The target was a DUF1127 domain-containing protein from Rhodobacterales, modelled as this sequence: MEVIEDEHTSIERSCTMTSIIARLRTAAAKRAAYNRTVAEISRMPLDVALDLNIYRGDAEKIAYRAVYGA

The starting binder was a nanobody (VHH) of 123 residues: QLQLQESGPGLVKPSETLSLTCTVSGGSDDDIFDLDSWIRQPPGKGLEWIGHIFDDGGPSYNPSLENRVTISVDTSKNQFSLKLSSVTAADTAVYYCARFDIDKGEGKLTYYRGQGTLVTVSS

The predicted pose of the binder on its target:
């Protein structure tokens, strides 16, 4: 009966709502960390960039690997 | 606050392998993404990048050295190493290790460089 499945779906939706909120907070924190990392790599002093052989134009790629990578 | 210290023989004979280790101390167990790098400065010349290795990838080397250089990491000892084979007098330089840390949670970036160690290639 679809009504019974709707009750189970509603219960799962309630648990899913709490889980969705937690995942949204985690995603927001990671986006903020990513944005800060991009900004800091983009502004690193030239001598540091040369010591590391990092192109500041690669800031987004490096930040993504750091924050979201395995 | 991290500290980096280069160690290894200060004198190497021509045609042999230069071997250096960078020991990283004072670090945190925090979730860190890092890049380890080796640099050198021959007497009276500018700094030359030797190579680096990212936490999640293999090494990259200066093309002028890549056939002679190996960089490796020993995470259990908090060390990373440089091996440069078939050395000549041209490889005499002050060698520095460097590290670039990204705090994965905060996105904070920190750069460290060791004090350097002179390696002389001589008979």
């Amino acid at each position: 009966m679809e009504v019974i499945e709707d009750e189970h779906t509603s219960i799962e939706r309630s648990c899913t709502m709490t889980s969705i909120i937690a995942r949204l907070r985690t995603a927001a924190a990671k986006r903020a960390a990513y944005n800060r990392t991009v900004a800091e790599i983009s502004r690193m002093p030239l001598d540091v960039a040369l010591d590391l052989n990092i192109y500041r134009g690669d800031a987004e790629k490096i930040a993504y690997r750091a924050v979201y990578g395995a | 606050q991290l500290q980096l210290q280069e160690s290894g023989p200060g004198l190497v004979k021509p045609s042999e392998t230069l071997s250096l280790t960078c020991t990283v101390s004072g670090g945190s167990d925090d979730d860190i993404f890092d890049l380890d790098s080796w640099i050198r400065q021959p007497p009276g010349k500018g700094l030359e990048w030797i190579g680096h290795i990212f936490d999640d990838g293999g090494p990259s080397y200066n093309p002028s050295l890549e056939n002679r250089v190996t960089i490796s990491v020993d995470t259990s000892k908090n060390q990373f190493s440089l091996k440069l084979s078939s050395v000549t007098a041209a490889d005499t330089a002050v060698y520095y290790c460097a590290r670039f840390d990204i705090d994965k949670g905060e996105g904070k970036l920190t750069y460290y460089r060791g004090q350097g160690t002179l390696v002389t290639v001589s008979s």

Residues are numbered sequentially along each chain, not by an antibody scheme. Nothing was measured in the laboratory: the structures were computed, and each effect was judged by how a prediction model rated the interface.

The site comprised helices and loops of the target, chiefly between Arg36 and Ala66. Target Asp51 formed a salt bridge with binder Arg113 and hydrogen bonds with binder Tyr111 and, through its backbone, Ser37. Binder His52 hydrogen-bonded to the backbone of target Leu52, a residue also contacted by binder Leu35 and Phe100. Target Arg65 met binder Phe33, Phe54 and Asp56, while the binder's CDR3 loop lay along target Arg36, Thr37, Glu40 and Ile41. Each mutant was made from, and compared with, the best design so far, called the template.

## S37R/F54R

The first mutant placed arginine at two binder positions. Ser37 in CDR1 had hydrogen-bonded to the backbone of target Asp51 and rested against Leu52, and Phe54 in CDR2 had covered target Ile62 and Arg65. The mutant scored below the starting design, which remained the template. It could not be placed reliably on the target. Crowding at position 37 and repulsion between the new Arg54 and target Arg65 were both plausible causes.

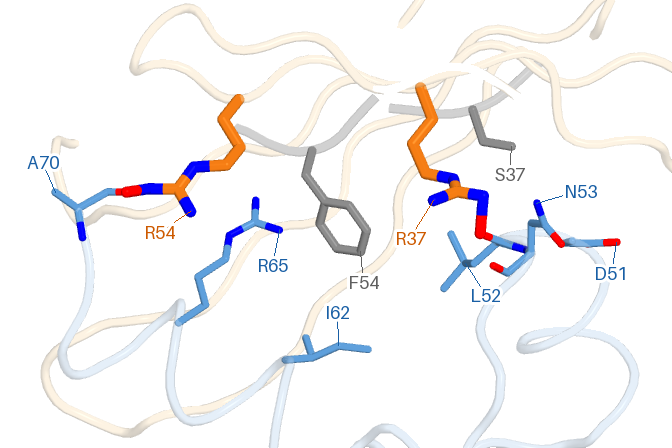
S37R/F54R near target Asp51, Leu52, Ile62 and Arg65, with old side chains in gray, new ones in orange and target residues in blue. Here and below, any dashes link polar atoms that lie close in one sampled model; the text goes by what most predictions agree on, which may be fewer bonds.

## D36Y

Binder Asp36, a CDR1 residue without a consistent target contact, was changed to tyrosine. The modelled interaction became much weaker, and no dependable binding arrangement emerged. The contacts did not explain this, although a bulky ring might have disturbed the nanobody's own structure next to Ser37.

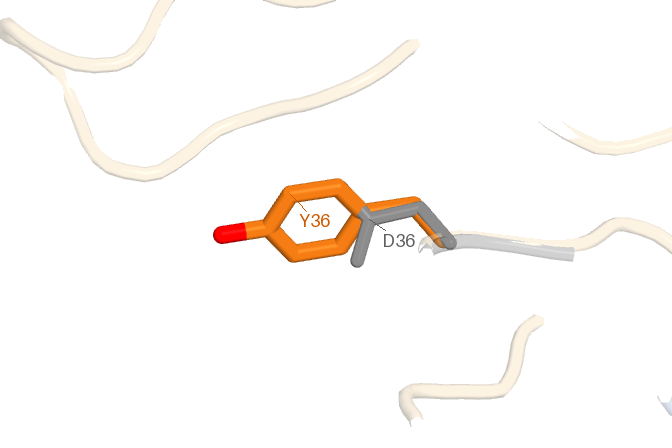
D36Y laid onto the template's pose, with no target residue near enough to draw.

## G105A/G107P

Two CDR3 glycines were replaced, Gly105 by alanine and Gly107 by proline. Both had grazed target Ala33 and Arg36, and Gly107 also approached target Thr37 and Glu40. The pair was predicted to be damaging and was dropped. The binder's position became uncertain. Glycine allows backbone angles that other residues resist, proline especially, so the loop may have lost a shape that fitted the helix.

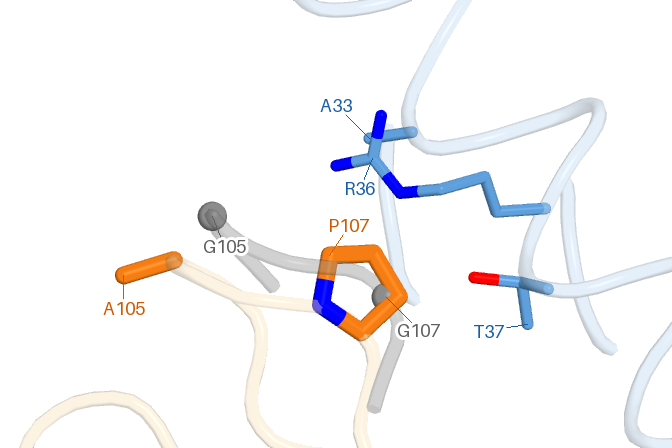
G105A/G107P beside target Ala33, Arg36 and Thr37.

## K104R/L109A

In CDR3, Lys104 became arginine and Leu109 became alanine. The lysine had made only marginal contact with target Ala33, Ala66 and Val67, whereas the leucine had pressed against target Glu40 and Ile41. This mutant was predicted to boost binding greatly and became the template.

Arg104 only brushed target Ala33, Ala109 retained the contact with target Glu40, and binder Phe100 lost its contact with target Ile54. Added contacts therefore did not account for the gain. A smaller side chain at 109 may have let the loop settle more comfortably on the helix, but neither change was tested alone.

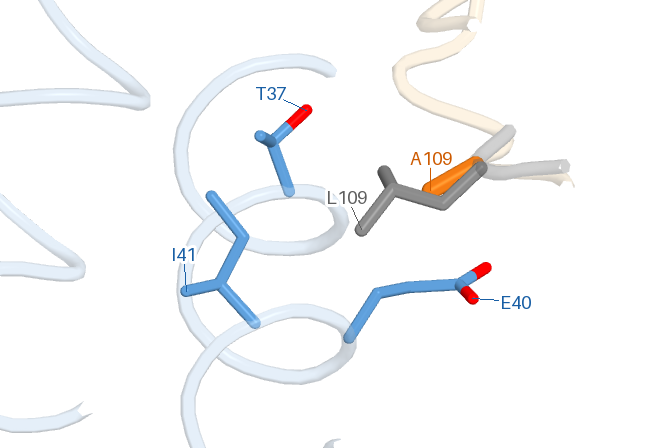
L109A with target Thr37, Glu40 and Ile41.

## R104M/K108W

Methionine and tryptophan replaced two basic CDR3 residues, Arg104 and Lys108, which had lightly touched target Ala33 and Arg36, respectively. The mutant scored far below the template, and its docking was unresolved. Such slight contacts offered little explanation. Exchanging two charged, probably exposed side chains for hydrophobic ones may have altered the loop's conformation.

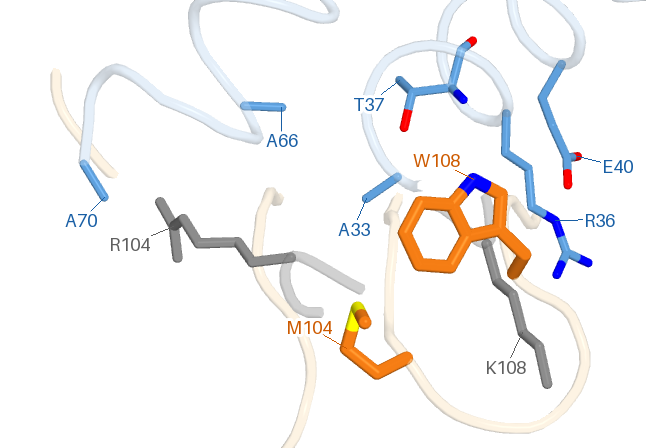
R104M/K108W laid onto the template's pose near target Ala33, Arg36, Glu40 and Ala66.

## S37K

Binder Ser37, still hydrogen-bonded to the backbone of target Asp51 and adjoining Leu52, was changed to lysine. This was predicted to diminish binding sharply, and no trustworthy complex was obtained. Although a positive charge might seem suited to the nearby aspartate, the serine's partner was the main chain. A long side chain probably could neither fit the space nor reproduce that close hydrogen bond.

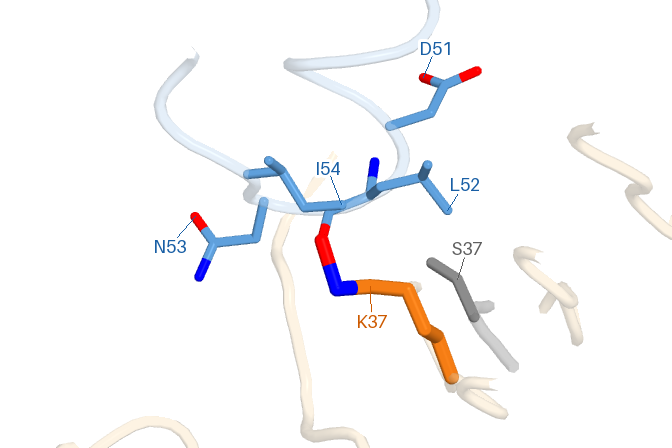
S37K beside target Asp51, Leu52, Asn53 and Ile54.

## A109K/Y111F

Binder Ala109, which lay against target Glu40, became lysine, and binder Tyr111 became phenylalanine. The tyrosine had contacted target Val48, Asp51 and Leu52 and hydrogen-bonded to Asp51. Together the changes were predicted to be severely damaging. The model gave no credible arrangement in which to look for a new salt bridge to Glu40. Loss of the tyrosine hydroxyl, renewed bulk at 109, or both could have been responsible.

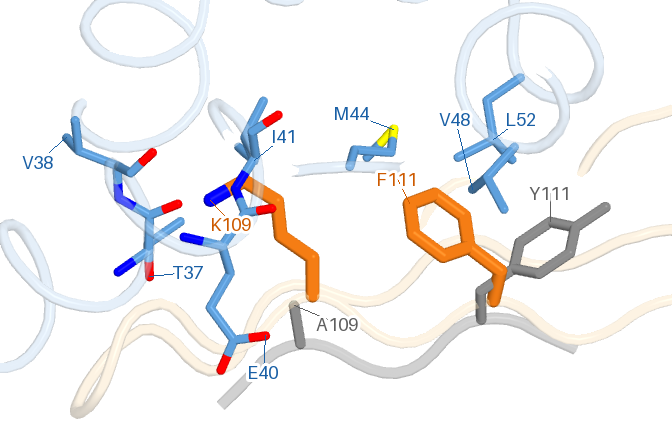
A109K/Y111F laid onto the template's pose among target Glu40, Ile41, Met44, Val48 and Leu52.

## I102Q/G107W

Glutamine replaced binder Ile102, which had leaned on target Thr37, and tryptophan replaced binder Gly107, which had skimmed target Arg36 and Glu40. The modelled interaction weakened greatly, leaving the binder without a well-defined position. One change made a nonpolar contact residue polar and the other added a large ring near the helix, so either could have unseated CDR3.

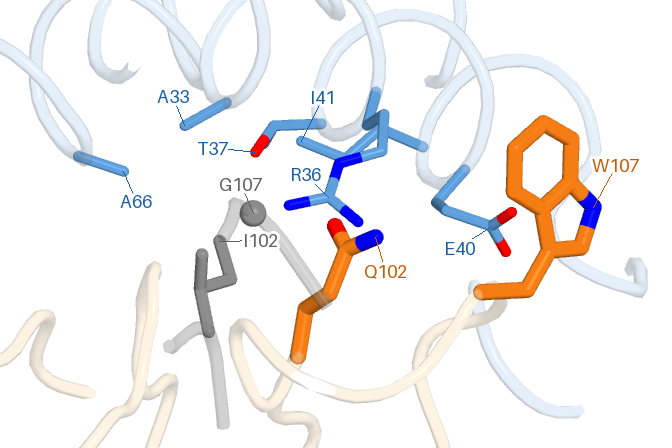
I102Q/G107W near target Arg36, Thr37, Glu40 and Ala66.

## F33P/R99Y

Phe33 in CDR1, then in contact with target Ala66, became proline, and Arg99 in CDR3, which had no persistent target partner, became tyrosine. The result scored far below the template and had no reliable orientation. Proline removed an aromatic contact and may have distorted CDR1, while any effect of Tyr99 was presumably indirect.

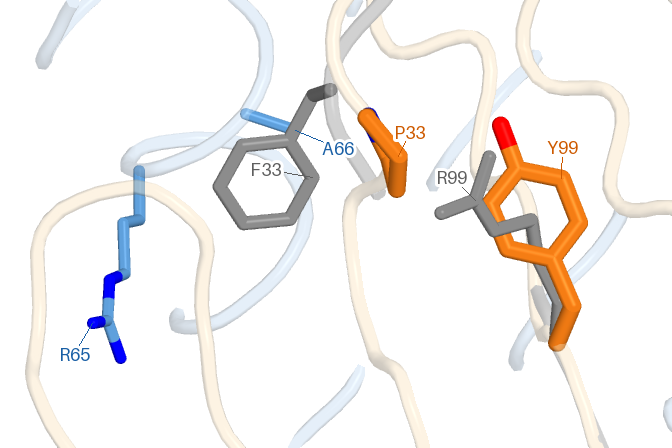
F33P/R99Y laid onto the template's pose beside target Arg65 and Ala66.

## F54D/Y111N

Two binder aromatics were exchanged for small polar residues. Phe54 had lain against target Arg65, and Tyr111 had engaged target Val48, Asp51 and Leu52. Predicted binding fell steeply, and the geometry of the complex was left in doubt. Aspartate could in principle pair with Arg65, and asparagine can form hydrogen bonds, but these possibilities apparently did not make up for the surface and reach of the rings.

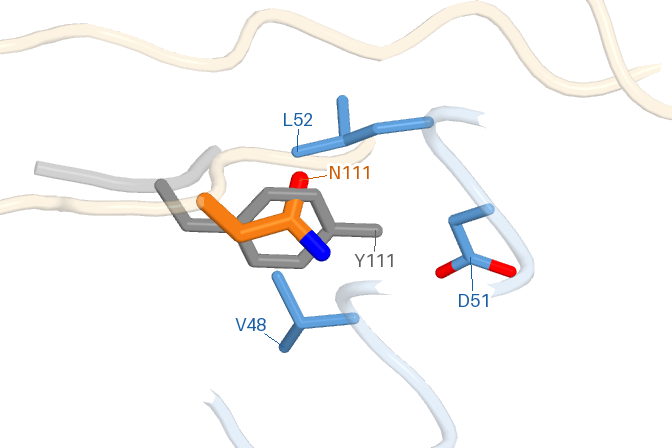
Y111N laid onto the template's pose with target Val48, Asp51 and Leu52.

## G107L/A109Y

Binder Gly107, just within reach of target Arg36 and Glu40, became leucine, and binder Ala109, against Glu40, became tyrosine. The combination was predicted to be strongly damaging. Both new side chains nevertheless found partners, Leu107 in target Ala33 and Arg36, and Tyr109 in target Glu40 and Met44. The added bulk may have made these contacts at the expense of a close fit between loop and helix.

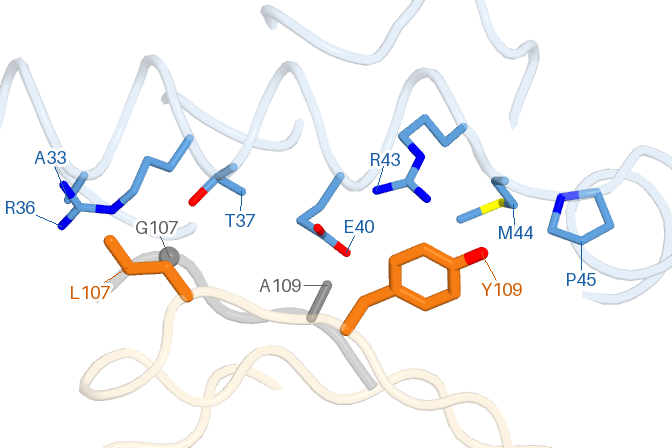
G107L/A109Y alongside target Ala33, Arg36, Glu40 and Met44.

## E106T

Glu106 in CDR3, which had only a glancing contact with target Arg36, was changed to threonine. The modelled interaction became stronger, and E106T joined K104R/L109A in the template.

Thr106 itself stayed peripheral, brushing target Ala33 and Arg36. Elsewhere, binder Arg104 gained a contact with target Ala66, and binder Ala109 gained a backbone hydrogen bond to target Glu40. The benefit thus seemed indirect, with the shorter, branched residue perhaps favoring a loop conformation that seated its neighbors better.

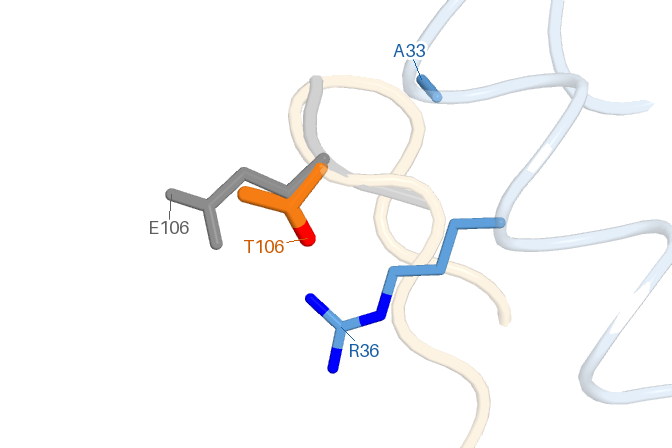
E106T next to target Ala33 and Arg36.

## G107F

In the new template, binder Gly107 made a backbone hydrogen bond to target Thr37. Changing it alone to phenylalanine gave a mutant that scored far below the template. The ring lay against target Ala33 and Arg36, but the hydrogen bond was gone, as were the contacts of binder His52, Ile102 and Lys108 with target Asn53, Ala66 and Arg36, respectively. A side chain here probably displaced the loop, an interpretation consistent with the earlier proline, tryptophan and leucine mutants.

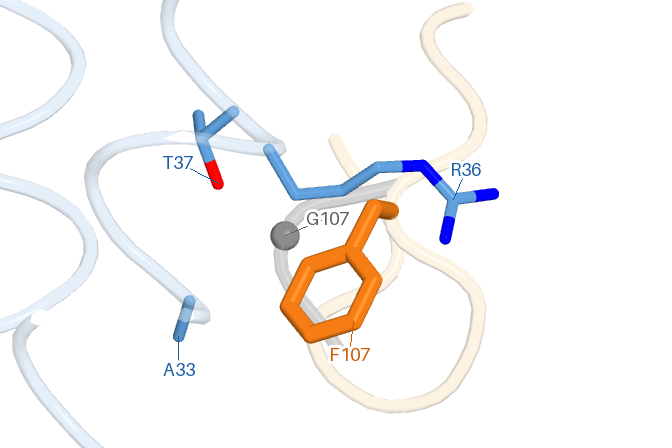
G107F with target Ala33, Arg36 and Thr37.

## G105E

Binder Gly105, in faint contact with target Ala33, became glutamate. The change was predicted to be tolerated, scoring about level with the template, and was not carried forward. Glu105 merely grazed target Ala29 and Ala33. Unlike position 107, this position appeared to have room for a side chain, probably facing solvent.

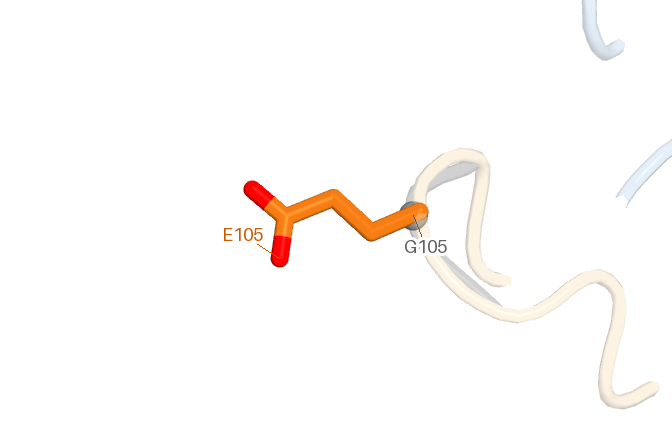
G105E, with no target residue close enough to be shown.

## F33Y/L35I

In CDR1, Phe33 became tyrosine and Leu35 became isoleucine. The phenylalanine had rested on target Arg65 and Ala66, and the leucine on target Leu52 and Ile54. The pair was predicted to be advantageous, and both changes entered the template.

Tyr33 kept the contact with target Ala66, Ile35 only lightly touched target Leu52 and Ile54, and the backbone hydrogen bond between binder Ala109 and target Glu40 was lost. These contacts did not explain the improvement, which could not be assigned to either change. A subtle adjustment of CDR1 shape was one possibility.

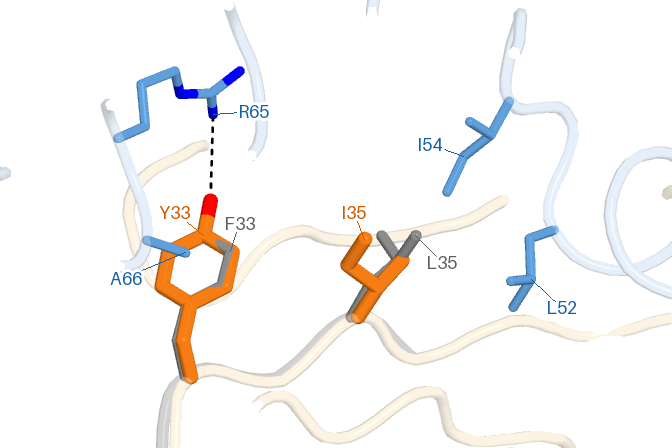
F33Y/L35I near target Leu52, Ile54, Arg65 and Ala66.

## S37R/K108R

Arginine replaced both binder Ser37, the partner of target Asp51 and Leu52, and binder Lys108, which now lay against target Arg36. The modelled interaction became far weaker, with no convincing placement of the binder. Since K108R preserved the charge and lysine alone at 37 had been predicted to be very damaging, crowding at 37 was the likelier cause, though this mutant did not isolate it.

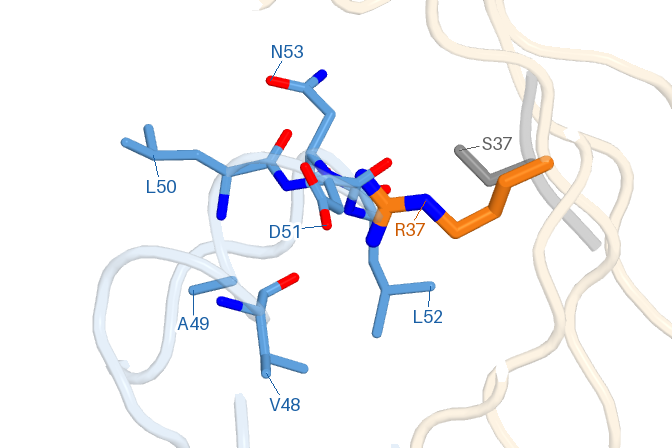
S37R laid onto the template's pose beside target Val48, Asp51, Leu52 and Asn53.

## G107K/A109R

Lysine replaced binder Gly107, whose backbone had bonded to target Thr37, and arginine replaced binder Ala109, which had touched target Glu40. These changes were predicted to diminish binding greatly and were discarded. The complex could not be modelled with certainty. Any attraction to Glu40 was probably outweighed by bulk at two close-fitting positions, or by repulsion from target Arg36.

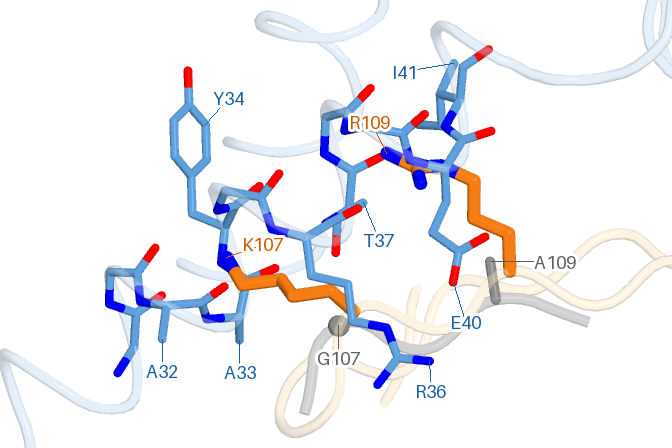
G107K/A109R laid onto the template's pose along target residues Lys30 to Ile41.

## The final design and the target's preferences

The best design combined F33Y/L35I/K104R/E106T/L109A and scored far above the start, with a confidently predicted interface. Its sequence was: QLQLQESGPGLVKPSETLSLTCTVSGGSDDDIYDIDSWIRQPPGKGLEWIGHIFDDGGPSYNPSLENRVTISVDTSKNQFSLKLSSVTAADTAVYYCARFDIDRGTGKATYYRGQGTLVTVSS

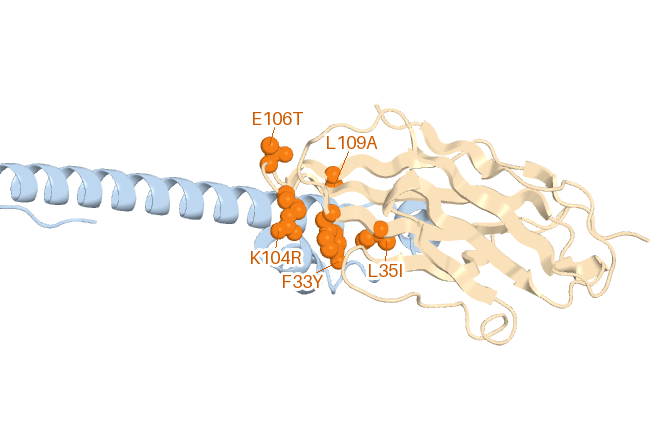
The final complex, with the target in pale blue, the binder in pale orange and side chains that differ from the start as orange spheres.

The predictions favored a binder that enclosed target Asp51 and Leu52 with a small hydrogen-bonding residue at 37, tyrosine at 111, histidine at 52 and a salt-bridging arginine at 113. Binder Ile39, Trp49 and Phe100 supplied the surrounding nonpolar surface. At target Ile62, Arg65 and Ala66, the favored design presented aromatic rings at 33 and 54, an acidic Asp56, and Arg104, which hydrogen-bonded to the Ala66 backbone despite lying near the like charge of target Lys30. Binder positions 39, 49, 52, 56, 100 and 113 were never varied, so their roles rested on modelled contacts alone.

Along target Arg36 to Glu40, the predictions favored a close-fitting CDR3, with glycine at 107 bonding to target Thr37, threonine over glutamate at 106 and, on the evidence of paired changes, alanine at 109, nonpolar Ile102 and Lys108. Position 105 accepted glutamate without gain. The changes to avoid were long basic side chains at binder position 37, bulk at 107 and probably 109, tyrosine in place of Asp36, and combinations that stripped away the aromatic rings or the Tyr111 hydroxyl.